# Side-chain replacements in a minibinder for a Chlorella protein

The target is Biogenesis of lysosome-related organelles complex 1 subunit 7, from Chlorella.

Target sequence: MSTGAGPPQGGASPPLQGSPGGVITVVNSTARQVDAVEQQLQALASALTHGGGAQAATLRHLELFEAAVQGLKESAEDAVARRDELLLAAKRLALELRGLDLLAGHVQAVHELVRKLEAQAAEVIRSAGSGGAVR

Starting binder: MNEEEKKIAIRITNIFIEFAEELIESLEEELEDDDLDDDDEEAIEFLKAKLEGAIEEGKNVLELLNA

Folding the sequences together gives this model.
């Protein structure tokens, strides 16, 4: 299969930086994890083409990488799906409460929901691999 | 790369491709909602493009491992 192209030309810059727990923050965090996995894939492809460099992997390294990727898959799927549903529900709720914005609790309620989702995602990430969580 | 390392690399790559394809499907469903603002839509498209590129690289790795 002859047309292994290099990376596609991406026209996209990274999205705007967002608040902690917002859509942009979760997307950027997930994109960084995807980049890290893609870099490991590129290193494997290079090692296979050049006959396996000493740094390519030991068996133990590959097993730990597999466990990390599998944990990442579970945690990112859960976090994105839950977060997207919560964000849509919060956006719909915010529209319903727009006429109540004289009431001070609206922004606090949305912020608390986002905080709970972040704590849930961080707990899942901690279970998968004990590192890298941002507070 | 020895036989054990090849098996592990195949497993990791298949796990990632499956994850990335499922995530793209979820992101495409999210893009169908009219409630997204422009910044969120742009962020989702960015991640989708990253996933598509990584899937392409994963498929290349599988070809090399199975050659």
């Amino acid at each position: 299969m002859s047309t292994g192209a290099g990376p596609p030309q991406g026209g996209a810059s990274p999205p705007l930086q967002g608040s902690p727990g917002g859509v942009i923050t979760v997307v950027n965090s997930t994109a960084r994890q995807v980049d890290a996995v893609e870099q490991q894939l590129q290193a494997l492809a290079s090692a296979l083409t050049h006959g396996g460099g000493a740094q390519a992997a030991t068996l133990r390294h590959l097993e730990l990488f597999e466990a990390a990727v599998q944990g990442l898959k579970e945690s990112a799927e859960d976090a994105v799906a839950r977060r997207d549903e919560l964000l849509l529900a919060a956006k719909r709720l915010a529209l319903e409460l727009r006429g109540l914005d004289l009431l001070a609790g609206h922004v606090q309620a949305v912020h608390e929901l986002v905080r709970k989702l972040e704590a849930q995602a961080a707990e899942v990430i901690r279970s998968a691999g004990s590192g890298g969580a941002v507070r | 790369m020895n036989e054990e390392e090849k098996k592990i690399a195949i497993r990791i790559t298949n796990i990632f491709i499956e994850f990335a394809e499922e995530l793209i499907e979820s992101l495409e469903e999210e893009l169908e909602d009219d409630d997204l603002d422009d910044d969120d839509e742009e962020a989702i498209e960015f991640l989708k493009a990253k996933l598509e590129g990584a899937i392409e690289e994963g498929k290349n790795v599988l070809e090399l491992l199975n050659a």

All structures and binding outcomes here are computed predictions, not assay measurements.

## Along the two binder helices

Trial 1 makes Ile12→Met and Phe16→Met in helix 1 of the starting binder, the initial reference. Ile12 rests on target Leu62 and Phe65, and Phe16 on target Val37 and Leu41. Predicted binding is greatly reduced. No reliable pose emerges; flexible methionine may substitute poorly for the aromatic ring, though either replacement could be responsible.

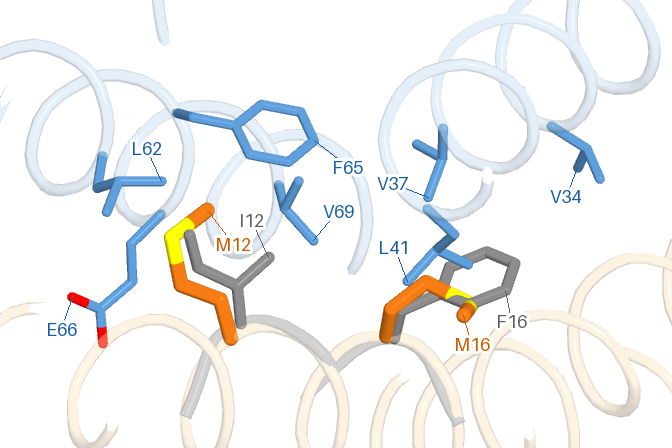
Ile12→Met and Phe16→Met overlaid on the reference pose near target Val37, Leu41, Leu62 and Phe65, with old side chains gray, new ones orange and target residues blue. Dashes in these pictures mark polar contacts in a single prediction; the text goes by what most predictions agree on, which may be fewer bonds.

Trial 2 pairs Glu30→Lys, at a position without steady contact, with Val61→Met, where valine meets target Leu41, Leu44 and Ala45. The predicted effect is negative. The binder's placement becomes uncertain, perhaps because methionine is too long for this patch.

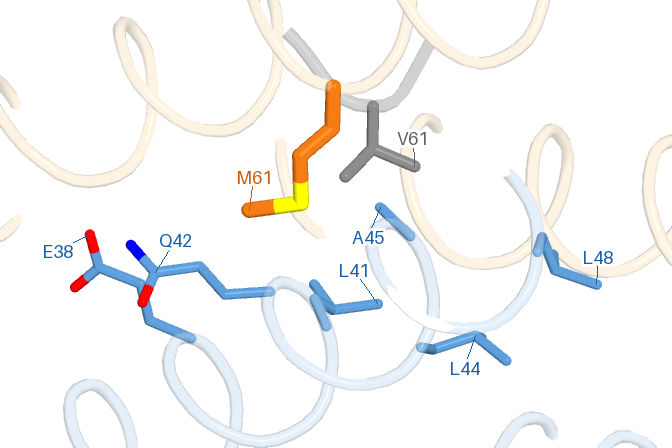
Val61→Met beside target Leu41, Leu44 and Ala45.

Trial 3 introduces Leu23→Phe and Asp34→Glu. Leu23 grazes target Thr30 and Val80, while binder loop residue Asp34 has no lasting partner. Predicted binding is improved, and this becomes the reference. Phe23 settles against target Thr30 and Ala76, the pose shifts, and binder Glu57 leaves target Glu38. Since Glu34 remains unengaged, fuller packing by the ring is the likelier cause.

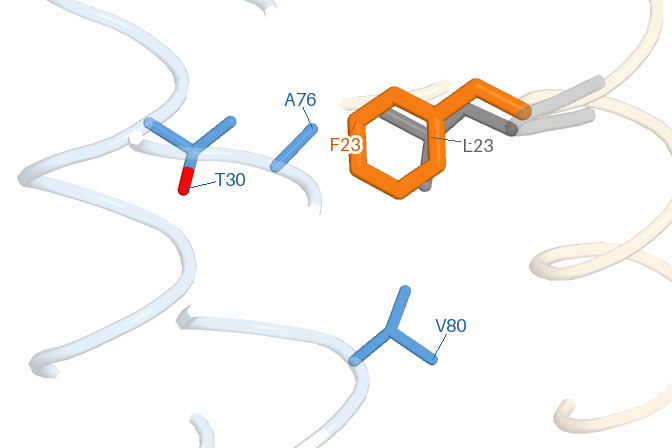
Leu23→Phe beside target Thr30, Ala76 and Val80.

Trial 4 makes Glu5→Phe and Ile12→Ala. In the shifted pose, Glu5 contacts target Leu62, and Ile12 target Phe65 and Glu66. The pair is predicted to be strongly deleterious. Without a dependable pose, contacts cannot explain why.

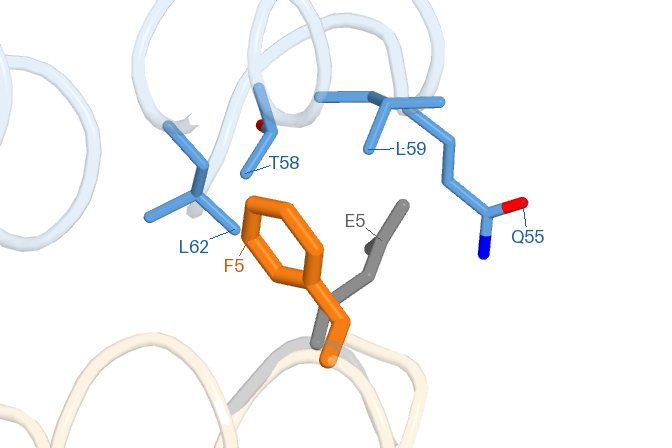
Glu5→Phe overlaid on the reference pose near target Leu59 and Leu62.

Trial 5 combines Thr13→Ile and Leu31→Glu. Thr13 lies against target Phe65; Leu31 makes no consistent target contact. Predicted binding is sharply reduced. The pose is unresolved: isoleucine might crowd the interface, or glutamate might disturb the binder's own packing.

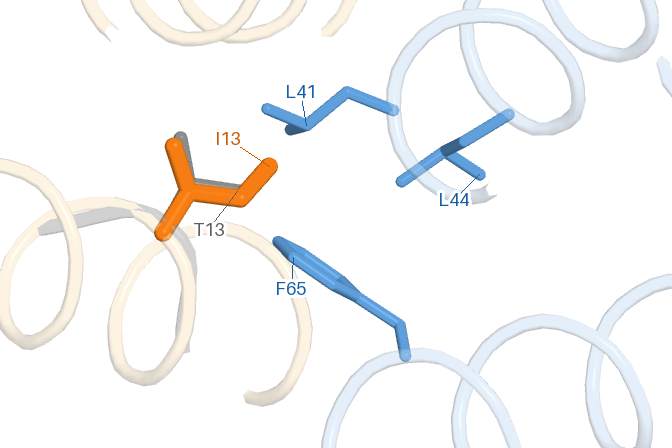
Thr13→Ile overlaid on the reference pose near target Leu41, Leu44 and Phe65.

Trial 6 makes Phe19→Trp and Gly53→Ser. Phe19 sits on target Leu72 and Ala76, and Gly53 just reaches target Glu38. The predicted effect is positive, and both replacements carry forward. Trp19 adds target Lys73, and Ser53 hydrogen-bonds to Glu38. The broader ring, the hydroxyl or both may outweigh packing lost at binder Thr13, Phe23 and Leu47 as the pose moves.

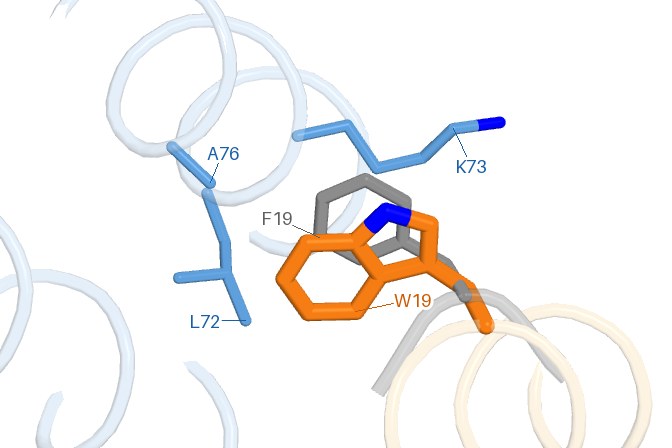
Phe19→Trp beside target Leu72, Lys73 and Ala76.

## Helix 2 at target Asp35 and Leu48

Trial 7 tests Lys50→Tyr and Leu65→Gln. Lys50 forms a salt bridge with target Asp35, and Leu65 leans on target Leu48. Predicted binding is reduced. Tyr50 contacts target Ala31, Val34 and Asp35 without pairing charges, and Gln65 only brushes Leu48. Either loss could matter, even though binder Met1 and Ala9 gain target Leu44.

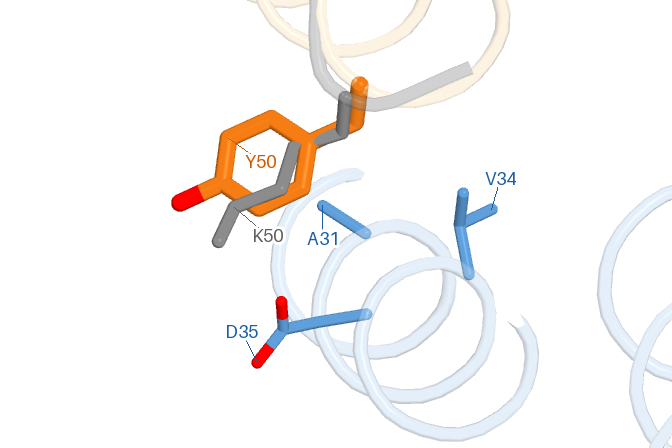
Lys50→Tyr beside target Ala31, Val34 and Asp35.

Trial 8 replaces the same bridging lysine, Lys50→Leu, along with Asn60→Leu, where asparagine skims target Ala45. This is predicted to be deleterious. In a shifted pose, Leu50 meets only target Ala31 and Leu60 stays peripheral. New packing by binder Met1 and Leu47 apparently fails to offset the missing salt bridge.

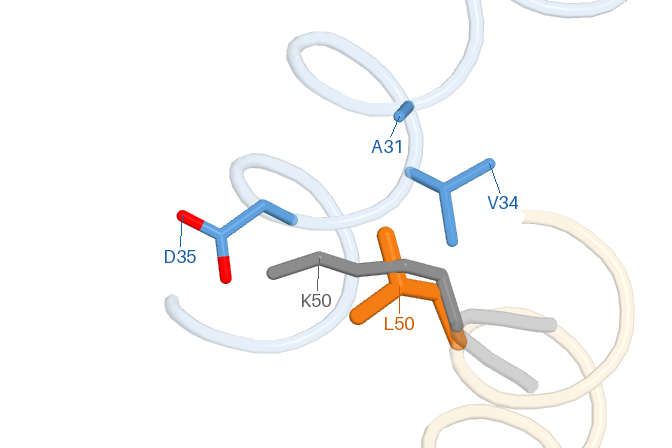
Lys50→Leu beside target Ala31, Val34 and Asp35.

Trial 9 makes Met1→Glu and Lys50→His, changing the partners of target Ala57 and Asp35, respectively. The predicted effect is strongly negative. No trustworthy pose results. Histidine, shorter and mostly uncharged, probably pairs poorly with Asp35, but Glu1 may contribute.

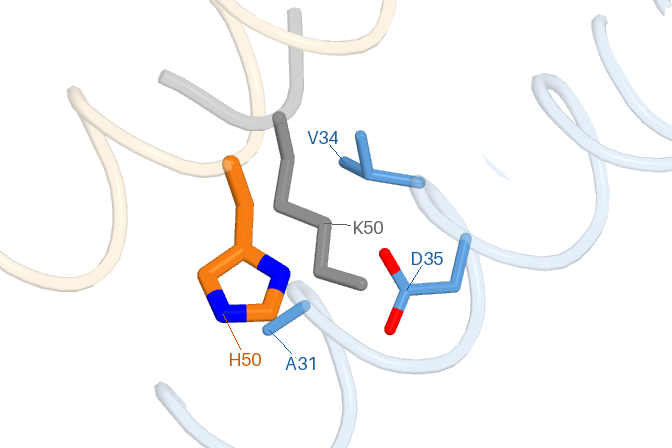
Lys50→His near target Ala31, Val34 and Asp35.

Trial 10 pairs Thr13→Leu with Leu64→Ile. Thr13 now lightly touches target Leu41 and Phe65, while Leu64 covers target Ala45 and Leu48. Predicted binding is greatly reduced. The binder cannot be placed reliably; added bulk at position 13 or altered branching at 64 may spoil the fit.

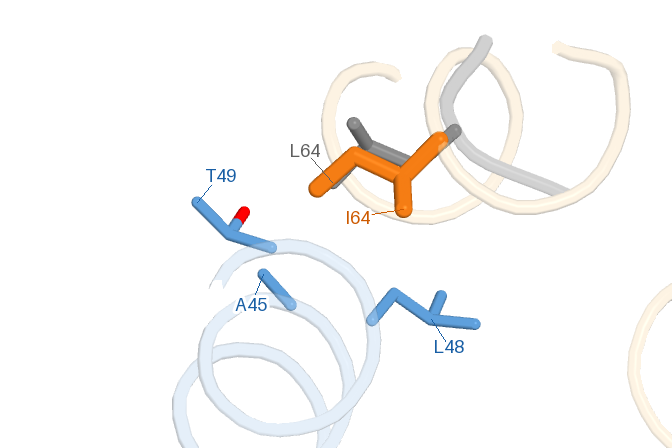
Leu64→Ile overlaid on the reference pose near target Ala45, Leu48 and Thr49.

## The hydrophobic center and its acidic flanks

Trial 11 introduces Ile12→Ser and Ile15→Gly. Ile12 contacts target Phe65, Glu66 and Val69; Ile15 hardly reaches target Lys73. The pair is predicted to be beneficial and joins the reference. Ser12 hydrogen-bonds to Glu66, while Gly15 has no steady partner. Nearby packing rearranges: binder Phe16 trades target Leu72 for Phe65, and binder Ala9 takes over target Leu62 from Glu5 and Ile8. A small hydroxyl plausibly suits this acidic edge, though its effect is not isolated.

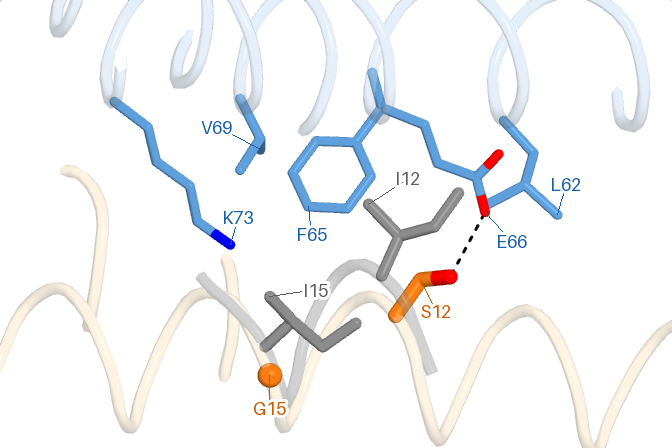
Ile12→Ser and Ile15→Gly near target Phe65, Glu66, Val69 and Lys73.

Trial 12 makes Phe16→Pro and Glu57→Lys. Phe16 spans target Val37, Leu41, Phe65 and Val69, and Glu57 lies along target Leu41 and Gln42. A large negative effect is predicted. The pose is uncertain, but proline removes the aromatic ring and tends to break helices, making it the likelier cause.

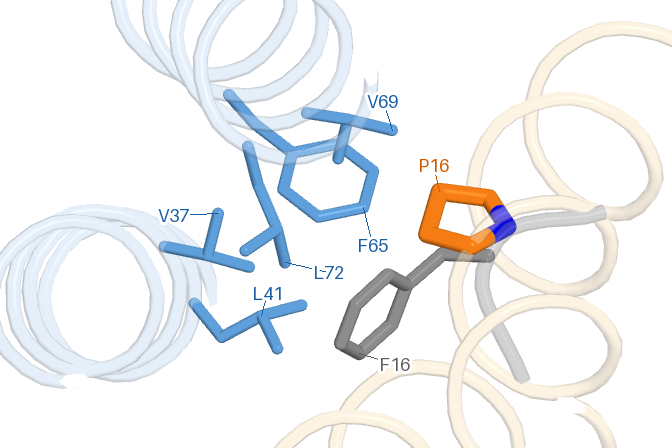
Phe16→Pro overlaid on the reference pose near target Val37, Leu41, Phe65 and Val69.

Trial 13 combines Ser53→Gln, at the hydrogen bond to target Glu38, with Glu57→Asp, beside target Leu41 and Gln42. Predicted binding is essentially unchanged, and the reference stays. Gln53 only grazes Glu38, and Asp57 packs against Leu41 and the like-charged Glu38. Binder Lys50 gains target Ala31, perhaps compensating; the serine's hydrogen bond seems dispensable.

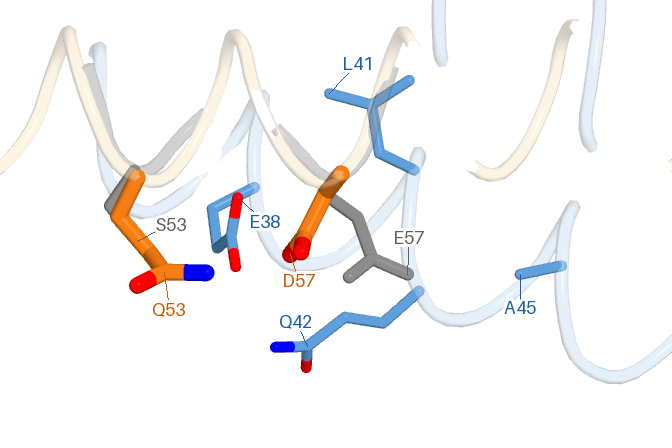
Ser53→Gln and Glu57→Asp near target Glu38, Leu41 and Gln42.

Trial 14 tests Lys50→Glu and Ala54→Phe. Lys50 contacts target Val34 and bridges to Asp35; Ala54 lightly touches target Val34, Glu38 and Leu41. The combination is predicted to be highly deleterious. No credible pose remains, consistent with repulsion from Asp35, crowding by the ring, or both.

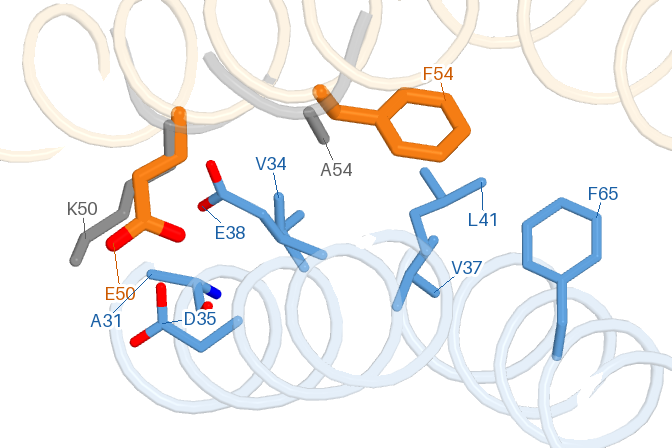
Lys50→Glu and Ala54→Phe overlaid on the reference pose near target Val34, Asp35, Glu38 and Leu41.

Trial 15 makes Ile8→Arg and Asp40→Glu. Ile8 has marginal contact with target Leu62 and Glu66, and Asp40 rests on target Val23. Predicted binding is improved, so both are kept. Arg8 lies along Leu62 and forms a salt bridge with Glu66, while Glu40 moves to target Ile24. Arginine's long stem and charged tip may suit this mixed surface, although Glu40 could also help.

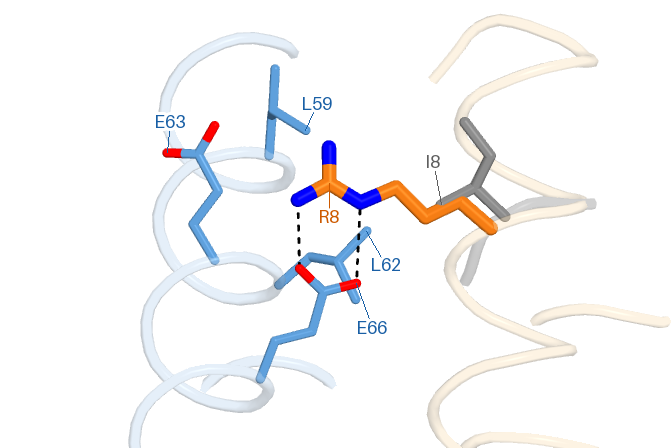
Ile8→Arg beside target Leu62 and Glu66.

Trial 16 introduces Asp39→Ser and Gly58→Phe, where the old residues just brush target Ile24 and Leu41, respectively. The predicted effect is strongly negative. The complex has no dependable arrangement, possibly because a ring cannot fit where glycine sits.

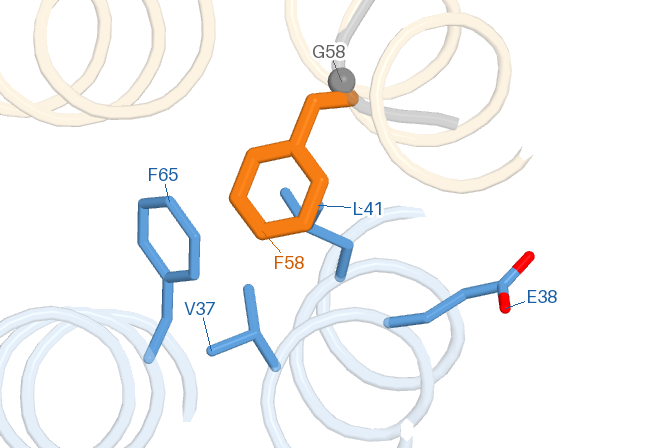
Gly58→Phe overlaid on the reference pose near target Val37, Leu41 and Phe65.

## The aromatic contacts of helix 1

Trial 17 pairs Phe23→Tyr with Glu40→Lys. Phe23 meets target Thr30 and Ala76, and Glu40 target Ile24. The pair is predicted to be neutral and is not carried forward. Tyr23 keeps only Ala76, and Lys40 contacts target Val23. Both sites appear tolerant, unless opposing effects cancel.

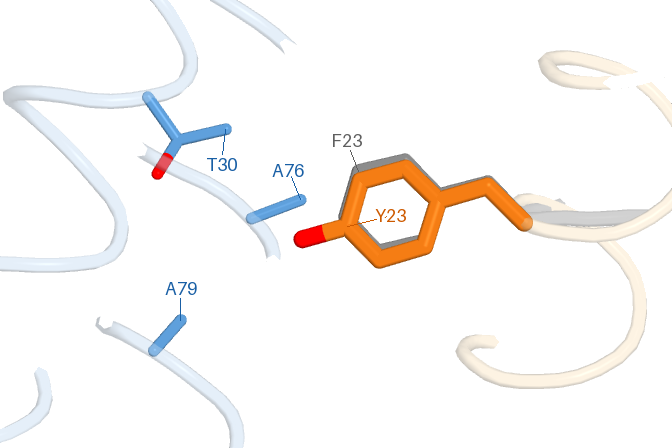
Phe23→Tyr near target Thr30, Ala76 and Ala79.

Trial 18 makes Arg8→Trp and Phe16→Thr. Arg8 engages target Leu62 and Glu66; Phe16 sits among target Val37, Leu41, Phe65 and Val69. Predicted binding is sharply reduced. Trp8 retains both partners, but a hydrogen bond replaces the salt bridge, and Thr16 loses Val37 and Leu41. Threonine is probably too small to span the patch, and the lost charge may add to the cost.

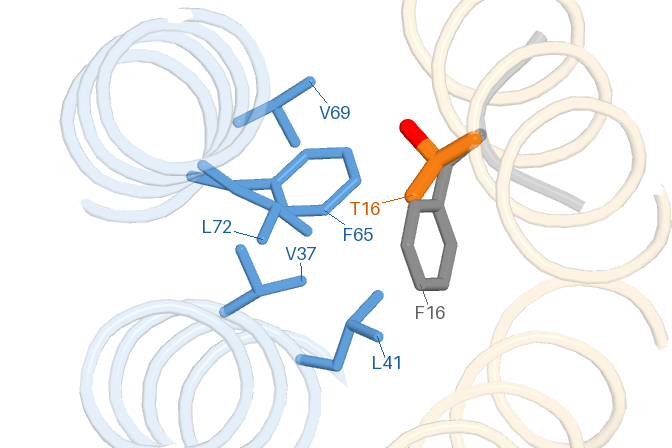
Phe16→Thr near target Val37, Leu41, Phe65 and Val69.

## The whole interface

The best design comes from trial 15, with predicted binding greatly improved over the start. It carries Ile8→Arg, Ile12→Ser, Ile15→Gly, Phe19→Trp, Leu23→Phe, Asp34→Glu, Asp40→Glu and Gly53→Ser.

Final binder: MNEEEKKRAIRSTNGFIEWAEEFIESLEEELEDEDLDDDEEEAIEFLKAKLESAIEEGKNVLELLNA

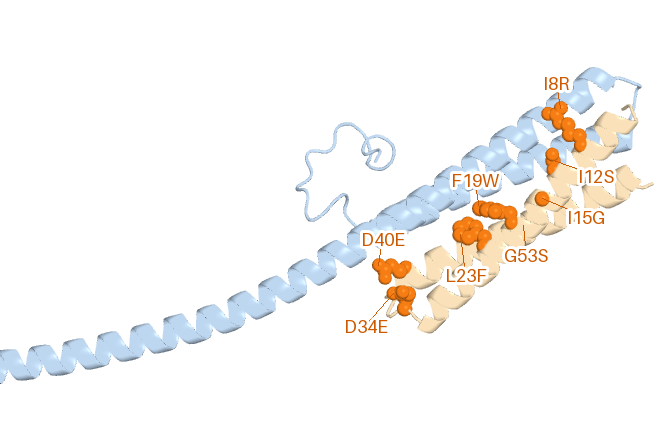
The final complex, with the target pale blue, the binder pale orange and side chains that differ from the start as orange spheres.

Because replacements come in pairs, preferences at single positions are inferences. The predictions favor aromatic residues along binder helix 1: Phe16 across target Val37, Leu41, Phe65 and Val69, with Trp19 and a ring at position 23 around target Ala76. On helix 2, binder Leu47, Leu51, Val61, Leu64 and Leu65 follow the largely nonpolar strip from target Val27 to Leu48.

At the acidic flanks, the predictions favor positive charges and hydrogen-bond donors: binder Lys50 for target Asp35, binder Arg8 and Ser12 for target Glu66 and, less critically, binder Ser53 for target Glu38. They disfavor designs that give up the binder's Phe16 ring or Lys50 charge, enlarge Thr13, or put bulky rings at its small positions 54 and 58.